Engineer: What is the target, and where does the binder sit on it?

Analyst: It is a DUF7718 domain-containing protein from Chloroflexota, possibly just one domain of it. The site centres on a strand near its N-terminus, with parts of a neighbouring strand, a loop and a helix. All structures and binding effects here come from computational prediction, not laboratory measurement.

Engineer: The target sequence is: MTEREFLIYLDPETRLCRYRHYHVSDGKEITEFRIQLEVLVKGEWYAVVRYDTAHGTPHRDILHPNGEQTKDWFEGYSVADVLTIGQSDIMENWPSYRDRFIKEMKK

The starting minibinder, of 76 residues, is: MVEFEVDQKWRDEKGLTLTLLIRGKRLSKKVLRQALDVVRDILDILYSDFEIADYSERYDEDGGVYIIEFRFRRKD

Computed backbone of the complex, before any changes:
């Protein structure tokens, strides 16, 4: 079993948005993961969207500044499939997720 | 386990650099191997049409970090 953890800034010029990645592998397959988009607002990092394998079934959490979250479950999907879906979603849509989160903070 | 902080920079449309920051006073062969594994993960996930061309390393005394730069070229 191996673990791997890294983060990468999605906006390297300003360093306000980053992708955080964690996974566990048994040498052949990824068995657990947690990936998330984080944004820096007023000196604090906030998780905005997260895909992970906690609770046994892969799922997505949409996180809000007020502490509320919405879960979307990926029943019938493999761990590897949801990881791929989540990575694609974050990489394609992080500006929209950031803008939504910041807009919600103003309320 | 070592956590890698990774920056990305485009030189132009065909050149990509990933910079890994590692906090500590010593860059061991084990840590370098872990860094290579992370870089391969990032390429597979985000930049599958690129491959590693070169790398270099230095210690940033002011920041207290080792910096590993990986330069990439687009696969043909």
């Amino acid at each position: 079993m191996t673990e791997r953890e890294f983060l990468i800034y999605l906006d390297p010029e300003t360093r306000l948005c980053r992708y955080r990645h964690y996974h566990v592998s048994d040498g052949k397959e990824i068995t657990e993961f947690r990936i998330q988009l984080e944004v820096l607002v007023k000196g604090e990092w906030y998780a905005v969207v997260r895909y992970d394998t906690a609770h046994g079934t892969p799922h997505r959490d949409i996180l809000h500044p007020n502490g509320e979250q919405t879960k979307d479950w990926f029943e019938g999907y493999s761990v590897a499939d949801v990881l791929t879906i989540g990575q694609s979603d974050i990489m394609e849509n992080w500006p929209s997720y950031r803008d939504r989160f910041i807009k919600e903070m103003k309320k | 386990m070592v956590e890698f902080e990774v920056d990305q920079k485009w030189r132009d449309e065909k050149g990509l650099t990933l910079t890994l920051l590692i906090r500590g006073k010593r860059l061991s062969k084990k840590v370098l191997r872990q860094a290579l594994d992370v870089v391969r993960d990032i390429l597979d996930i985000l930049y599958s049409d690129f491959e590693i061309a070169d790398y270099s390393e230095r210690y940033d005394e002011d920041g207290g970090v080792y910096i590993i730069e990986f330069r990439f070229r687009r696969k043909d």

How do they meet?

Analyst: The binder's first strand pairs with the target's through backbone hydrogen bonds to target Leu7 and Tyr9. Its first helix lies across target Arg4, Phe6, Gln87 and Met91.

Engineer: How does the V2I variant fare against the starting design?

Analyst: It is predicted to fare worse. Binder Val2, in the N-terminal loop, only grazes target Glu5. Isoleucine adds one carbon, and the binder can no longer be placed reliably. So faint a contact does not explain the loss.

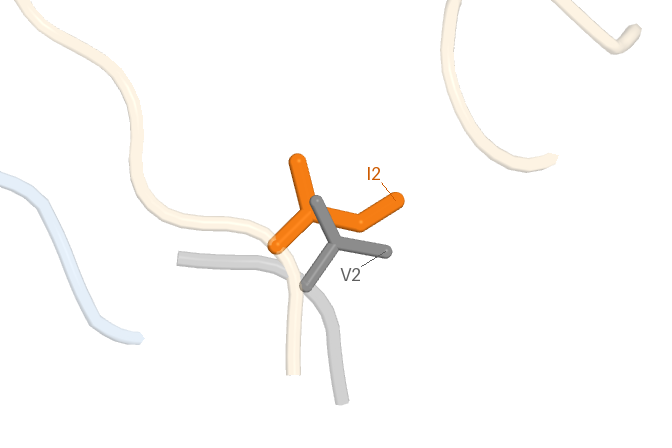
Close-up of V2I, with the old side chain gray and the new one orange; target residues, blue in these close-ups, are too distant to appear here. These views use one predicted model apiece and draw its polar contacts as dashes; the text counts only contacts that most of the models share.

Engineer: In which direction does V38I push binding?

Analyst: Downward, in the prediction. Binder Val38, on the first helix, rests against target Arg4 and Phe6, whereas the isoleucine variant has no dependable pose. Both side chains are branched and hydrophobic, so the likely difficulty is extra bulk in a snug space.

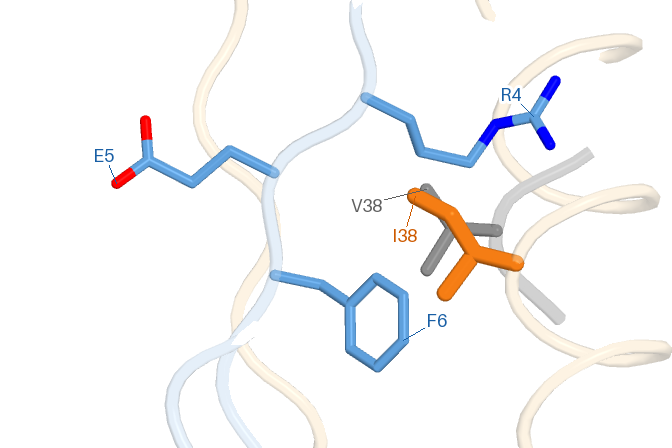
Close-up of V38I with target Arg4, Glu5 and Phe6.

Engineer: Is Q8M a gain or a loss for binding?

Analyst: A predicted loss. Binder Gln8, on the first strand, touches target Ile8 and Pro12 and hydrogen-bonds to the backbone of target Tyr9. With methionine the docking becomes uncertain. A flexible side chain without that polar anchor may sit poorly here.

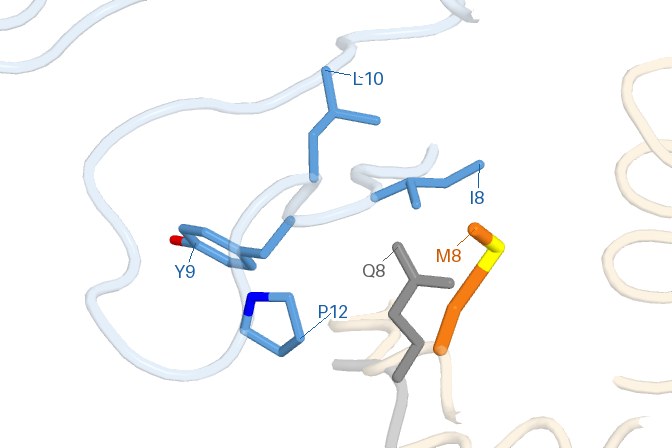
Close-up of Q8M with target Ile8, Tyr9, Leu10 and Pro12.

Engineer: Should I worry that F4Q might hurt binding?

Analyst: Yes, binding is predicted to worsen, so the start remains the running best. Binder Phe4 makes a backbone hydrogen bond with target Leu7. Glutamine could in principle do the same, yet no convincing complex emerges. Perhaps the ring helps hold the binder's strand in position.

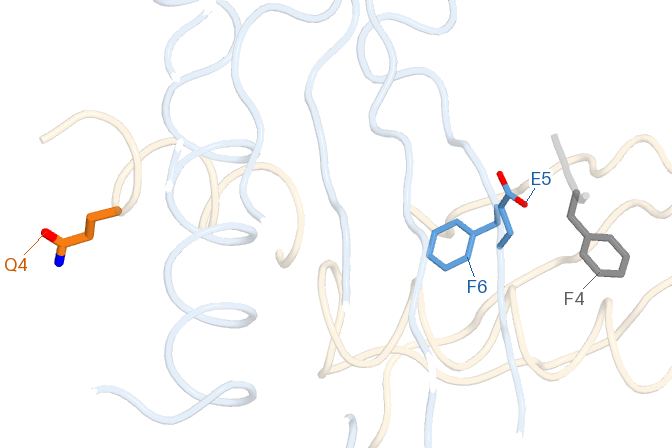
Close-up of F4Q, laid onto the earlier design's pose, with target Glu5 and Phe6.

Engineer: How would you describe the impact of Q8P/D41M?

Analyst: Positive, as modelled, and this becomes the running best. Binder Pro8 keeps the packing against target Ile8 and Pro12 but gives up the hydrogen bond to target Tyr9. Its rigidity may compensate in a way methionine cannot. On the helix, binder Asp41 has a salt bridge to target Arg4, while Met41 instead lies against target Phe6, His21 and His23, rings that suit a pliable, nonpolar chain.

Binder Phe4 also gains a backbone hydrogen bond to target Glu5, and binder Val38 loses its packing against target Arg4. The substitutions arrive together, so neither can take the credit alone.

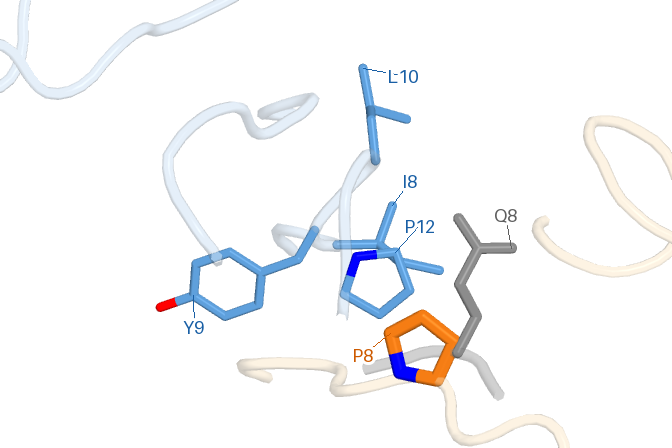
Close-up of Q8P with target Ile8, Tyr9, Leu10 and Pro12.

Engineer: How does Q34D fare compared with that running best?

Analyst: It is predicted to fare better, and it is carried forward. Binder Gln34, on the helix, leans on target Arg4. Aspartate keeps that contact and adds a salt bridge, plausibly restoring a charge pairing that left with binder Asp41. The binder's N-terminal loop also adjusts: Met1 sheds contacts, while Val2 settles against target Glu5 and Leu7, and binder Glu3 hydrogen-bonds to the backbone of target Glu5.

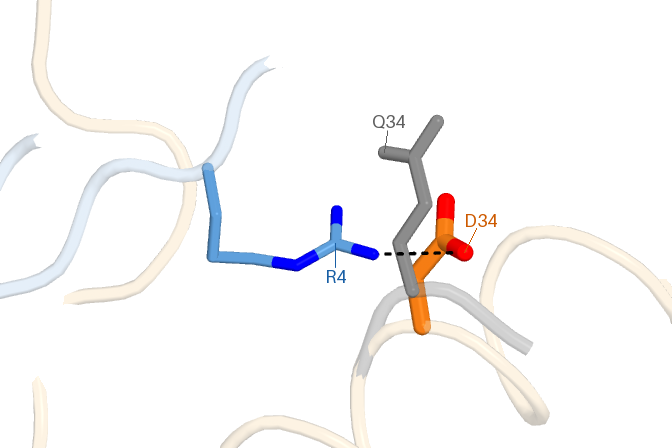
Close-up of Q34D with target Arg4.

Engineer: Which way does V38S move binding?

Analyst: Sharply downward, by prediction. In the running best, binder Val38 again touches both target Arg4 and Phe6, and with serine the binder has no reliable placement. A small polar group probably cannot cover the phenyl ring and the arginine's carbon chain as valine does.

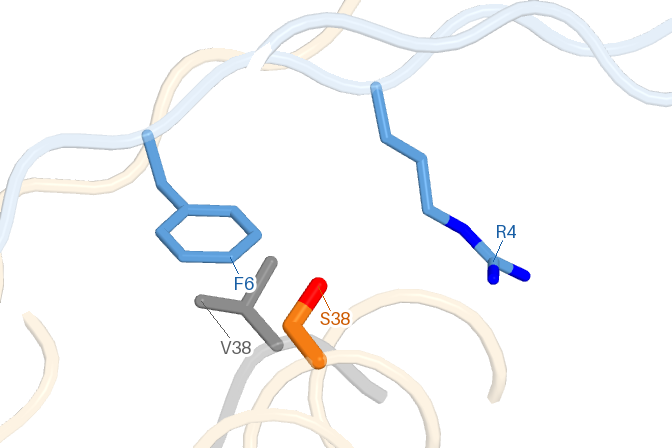
Close-up of V38S with target Arg4 and Phe6.

Engineer: Does P8G/Y47A count as a gain or a loss?

Analyst: A large predicted loss. Binder Pro8 contacts target Ile8, Tyr9 and Pro12, while binder Tyr47, in a loop, just brushes target Ile8. With both replaced, the pose is uncertain. Glycine removes packing surface and loosens the backbone, and alanine removes a large ring, but their effects cannot be separated here.

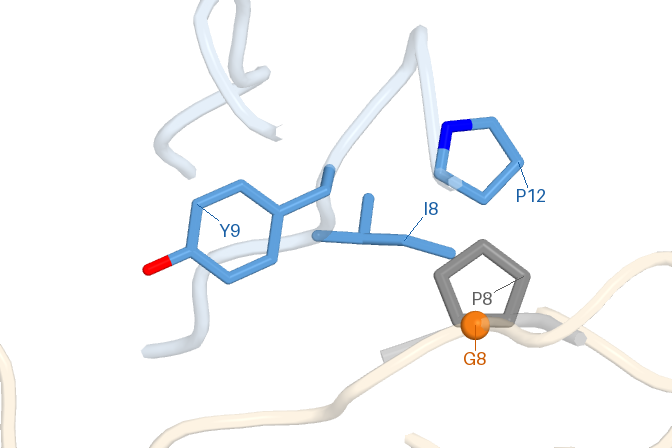
Close-up of P8G, laid onto the earlier design's pose, with target Ile8, Tyr9 and Pro12.

Engineer: Is there reason to worry about M41Y?

Analyst: Yes, binding is predicted to be far worse. Binder Met41 here lies against target Phe6 and His21. Tyrosine keeps both, reaches target Arg4 and His23, and hydrogen-bonds to target Gln87. However, binder Glu3 loses its hydrogen bond to the backbone of target Glu5, and binder Ile45 loses contact with target Met91. The rigid ring may gain local contacts at the expense of the overall fit.

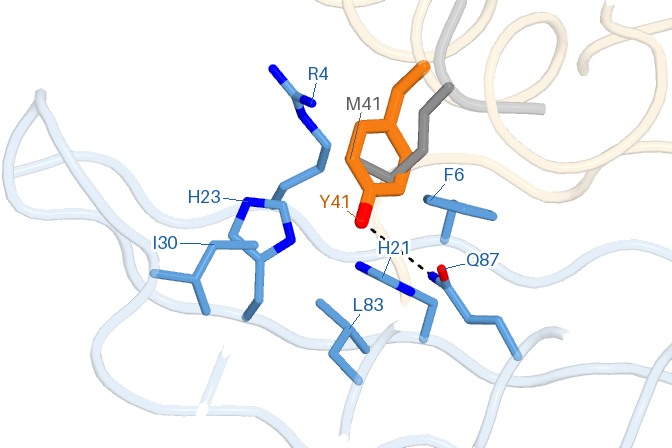
Close-up of M41Y with target residues including Arg4, Phe6, His21, His23 and Gln87.

Engineer: What impact does Y47F have?

Analyst: A strongly negative one, as computed. Binder Tyr47 only skims target Ile8, and phenylalanine makes no consistent target contact. Binder Glu3 loses its bond to the backbone of target Glu5, although binder Met1 and Met41 gain some packing. These shifts do not readily explain so large a drop. The hydroxyl may matter within the binder itself.

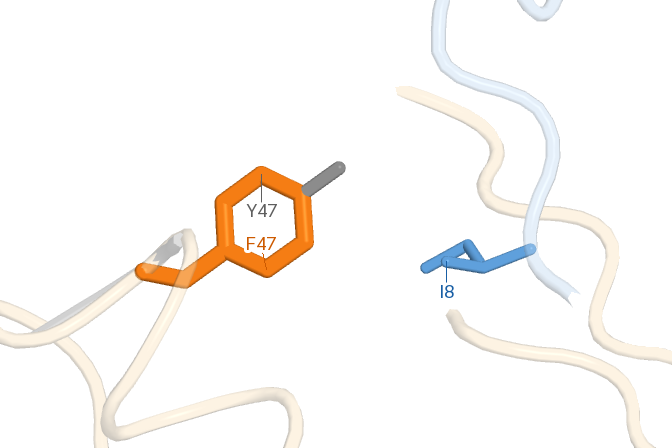
Close-up of Y47F with target Ile8.

Engineer: How does E3Y compare with the running best?

Analyst: It is predicted to fare far worse. Binder Glu3, in the N-terminal loop, forms a salt bridge with target Arg4, touches target Glu5 and hydrogen-bonds to its backbone. Tyrosine lies along target Glu5, Phe6 and Leu7 but makes neither polar link, and binder Val2 slips off target Glu5. Broader packing seems a poor trade for the charge pair and hydrogen bond.

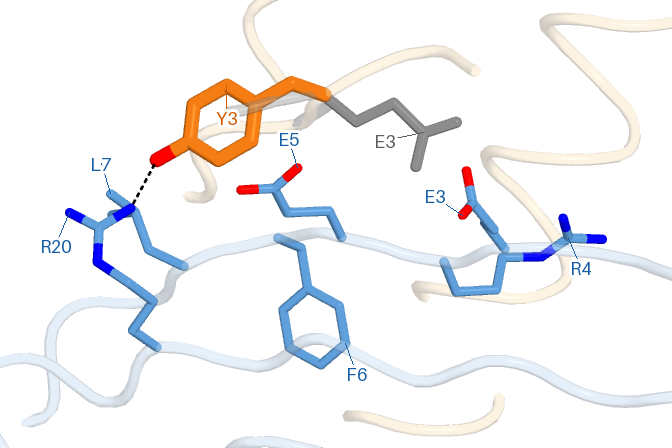
Close-up of E3Y with target residues including Arg4, Glu5, Phe6 and Leu7.

Engineer: In which direction does V38W take binding?

Analyst: Steeply downward, in the prediction. Binder Val38 fits against target Arg4 and Phe6, but tryptophan yields no trustworthy pose. Together with isoleucine and serine, this suggests a spot that needs a side chain both small and hydrophobic.

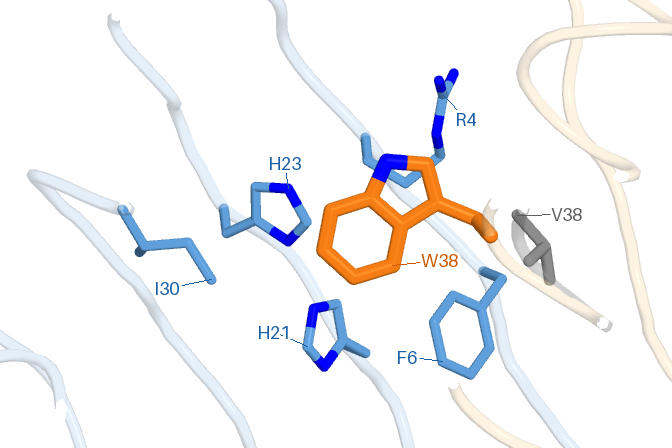
Close-up of V38W, laid onto the earlier design's pose, with target Arg4, Phe6, His21, His23 and Ile30.

Engineer: Is M41T a gain or a loss, in your view?

Analyst: A loss, as modelled. Binder Met41 spans target Phe6 and His21, while threonine touches only Phe6. Threonine appears too short and tyrosine too bulky, which points to methionine's combination of reach and flexibility.

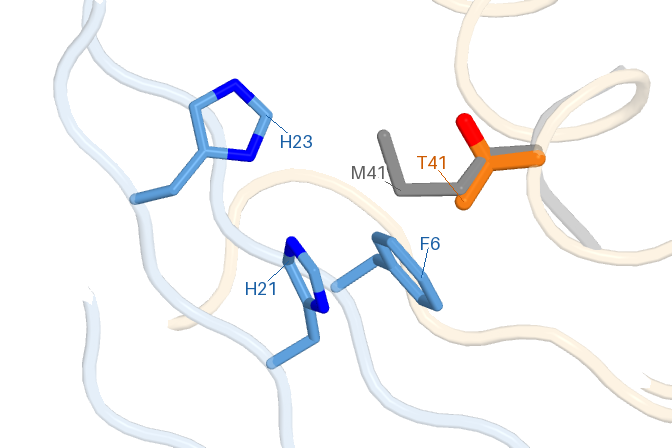
Close-up of M41T with target Phe6, His21 and His23.

Engineer: Should I be concerned that D7F might harm binding?

Analyst: No, it is expected to enhance it, and it joins the running best. Binder Asp7, on the first strand, forms a salt bridge with target Arg15. Phenylalanine gives that up and nestles against target Tyr9, Pro12 and Arg15. Two rings and a flat, positively charged group are good partners for an aromatic side chain, which may explain the gain.

Elsewhere, binder Met1 gains a backbone hydrogen bond to target Glu5 as binder Phe4 loses its own. Binder Pro8 parts from target Tyr9, and binder Ile45 from target Met91.

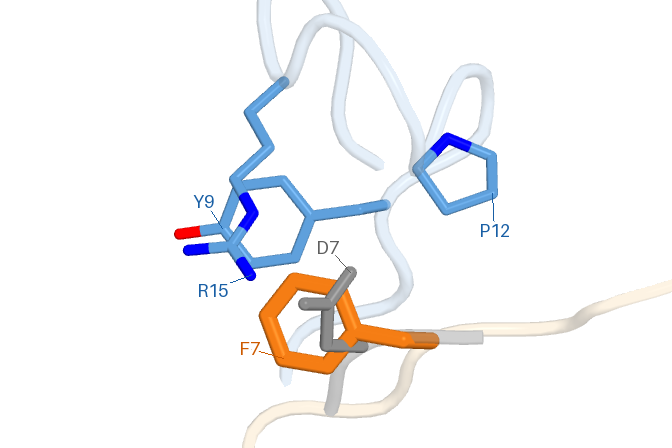
Close-up of D7F with target Tyr9, Pro12 and Arg15.

Engineer: How would you describe the effect of L36K?

Analyst: Positive, by prediction, so it is kept too. Neither leucine nor lysine at this position on the binder's helix makes lasting contact with the target, so the contacts do not explain it. Lysine may simply suit a water-facing position better.

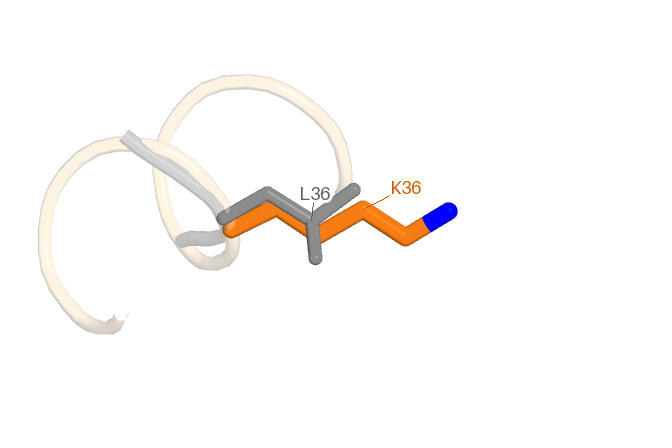
Close-up of L36K, with no target residue near enough to be drawn.

Engineer: How does F4S fare against the running best?

Analyst: Far worse, in the prediction. Binder Phe4 pairs its backbone with target Leu7, and with serine the complex loses any clear arrangement. Glutamine and serine both do poorly, suggesting that a large hydrophobic side chain supports this strand even though the bond to the target uses only the backbone.

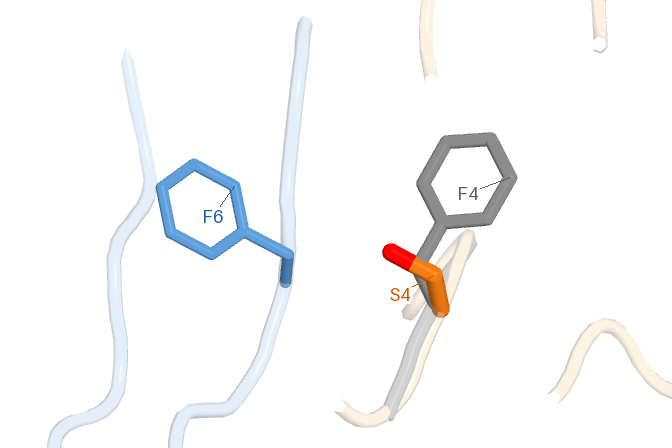
Close-up of F4S with target Phe6.

Engineer: Which design is best overall?

Analyst: The one carrying D7F/Q8P/Q34D/L36K/D41M. It is predicted to bind far better than the start, and its interface is modelled with confidence.

Its sequence is: MVEFEVFPKWRDEKGLTLTLLIRGKRLSKKVLRDAKDVVRMILDILYSDFEIADYSERYDEDGGVYIIEFRFRRKD

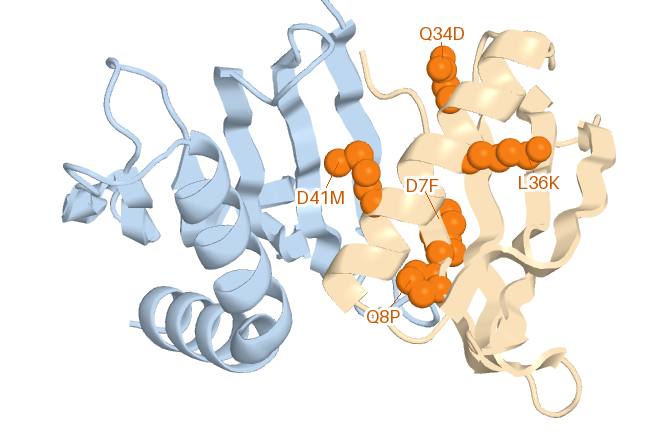
The whole final complex, with the target pale blue, the binder pale orange and the side chains that differ from the start as orange spheres.

Engineer: What does this target want from a binder?

Analyst: The predictions favor a strand whose Phe4 and Val6 pair with the backbone of target Leu7 and Tyr9, followed by an aromatic ring at binder position 7 against target Tyr9, Pro12 and Arg15. They favor acidic side chains at binder positions 3 and 34, both engaging target Arg4.

Along the binder's helix, they favor closely fitted hydrophobic residues: a small valine at 38 against target Arg4 and Phe6, and a flexible methionine at 41 reaching the target's histidines. Binder Ile42, Ile45 and Leu46 cover target Phe6, Ile8, Gln87 and Met91, though no variant tests them. Binder Pro8 fits, but its own contribution is never isolated, and binder Lys36 is favored without touching the target.

The predictions argue against small or polar replacements for binder Phe4, larger or polar ones for Val38, bulky or short ones for Met41, and trading Glu3's charge for a ring. They also favor keeping binder Val2 and Tyr47, where even conservative substitutions at lightly touching positions lower the expected binding.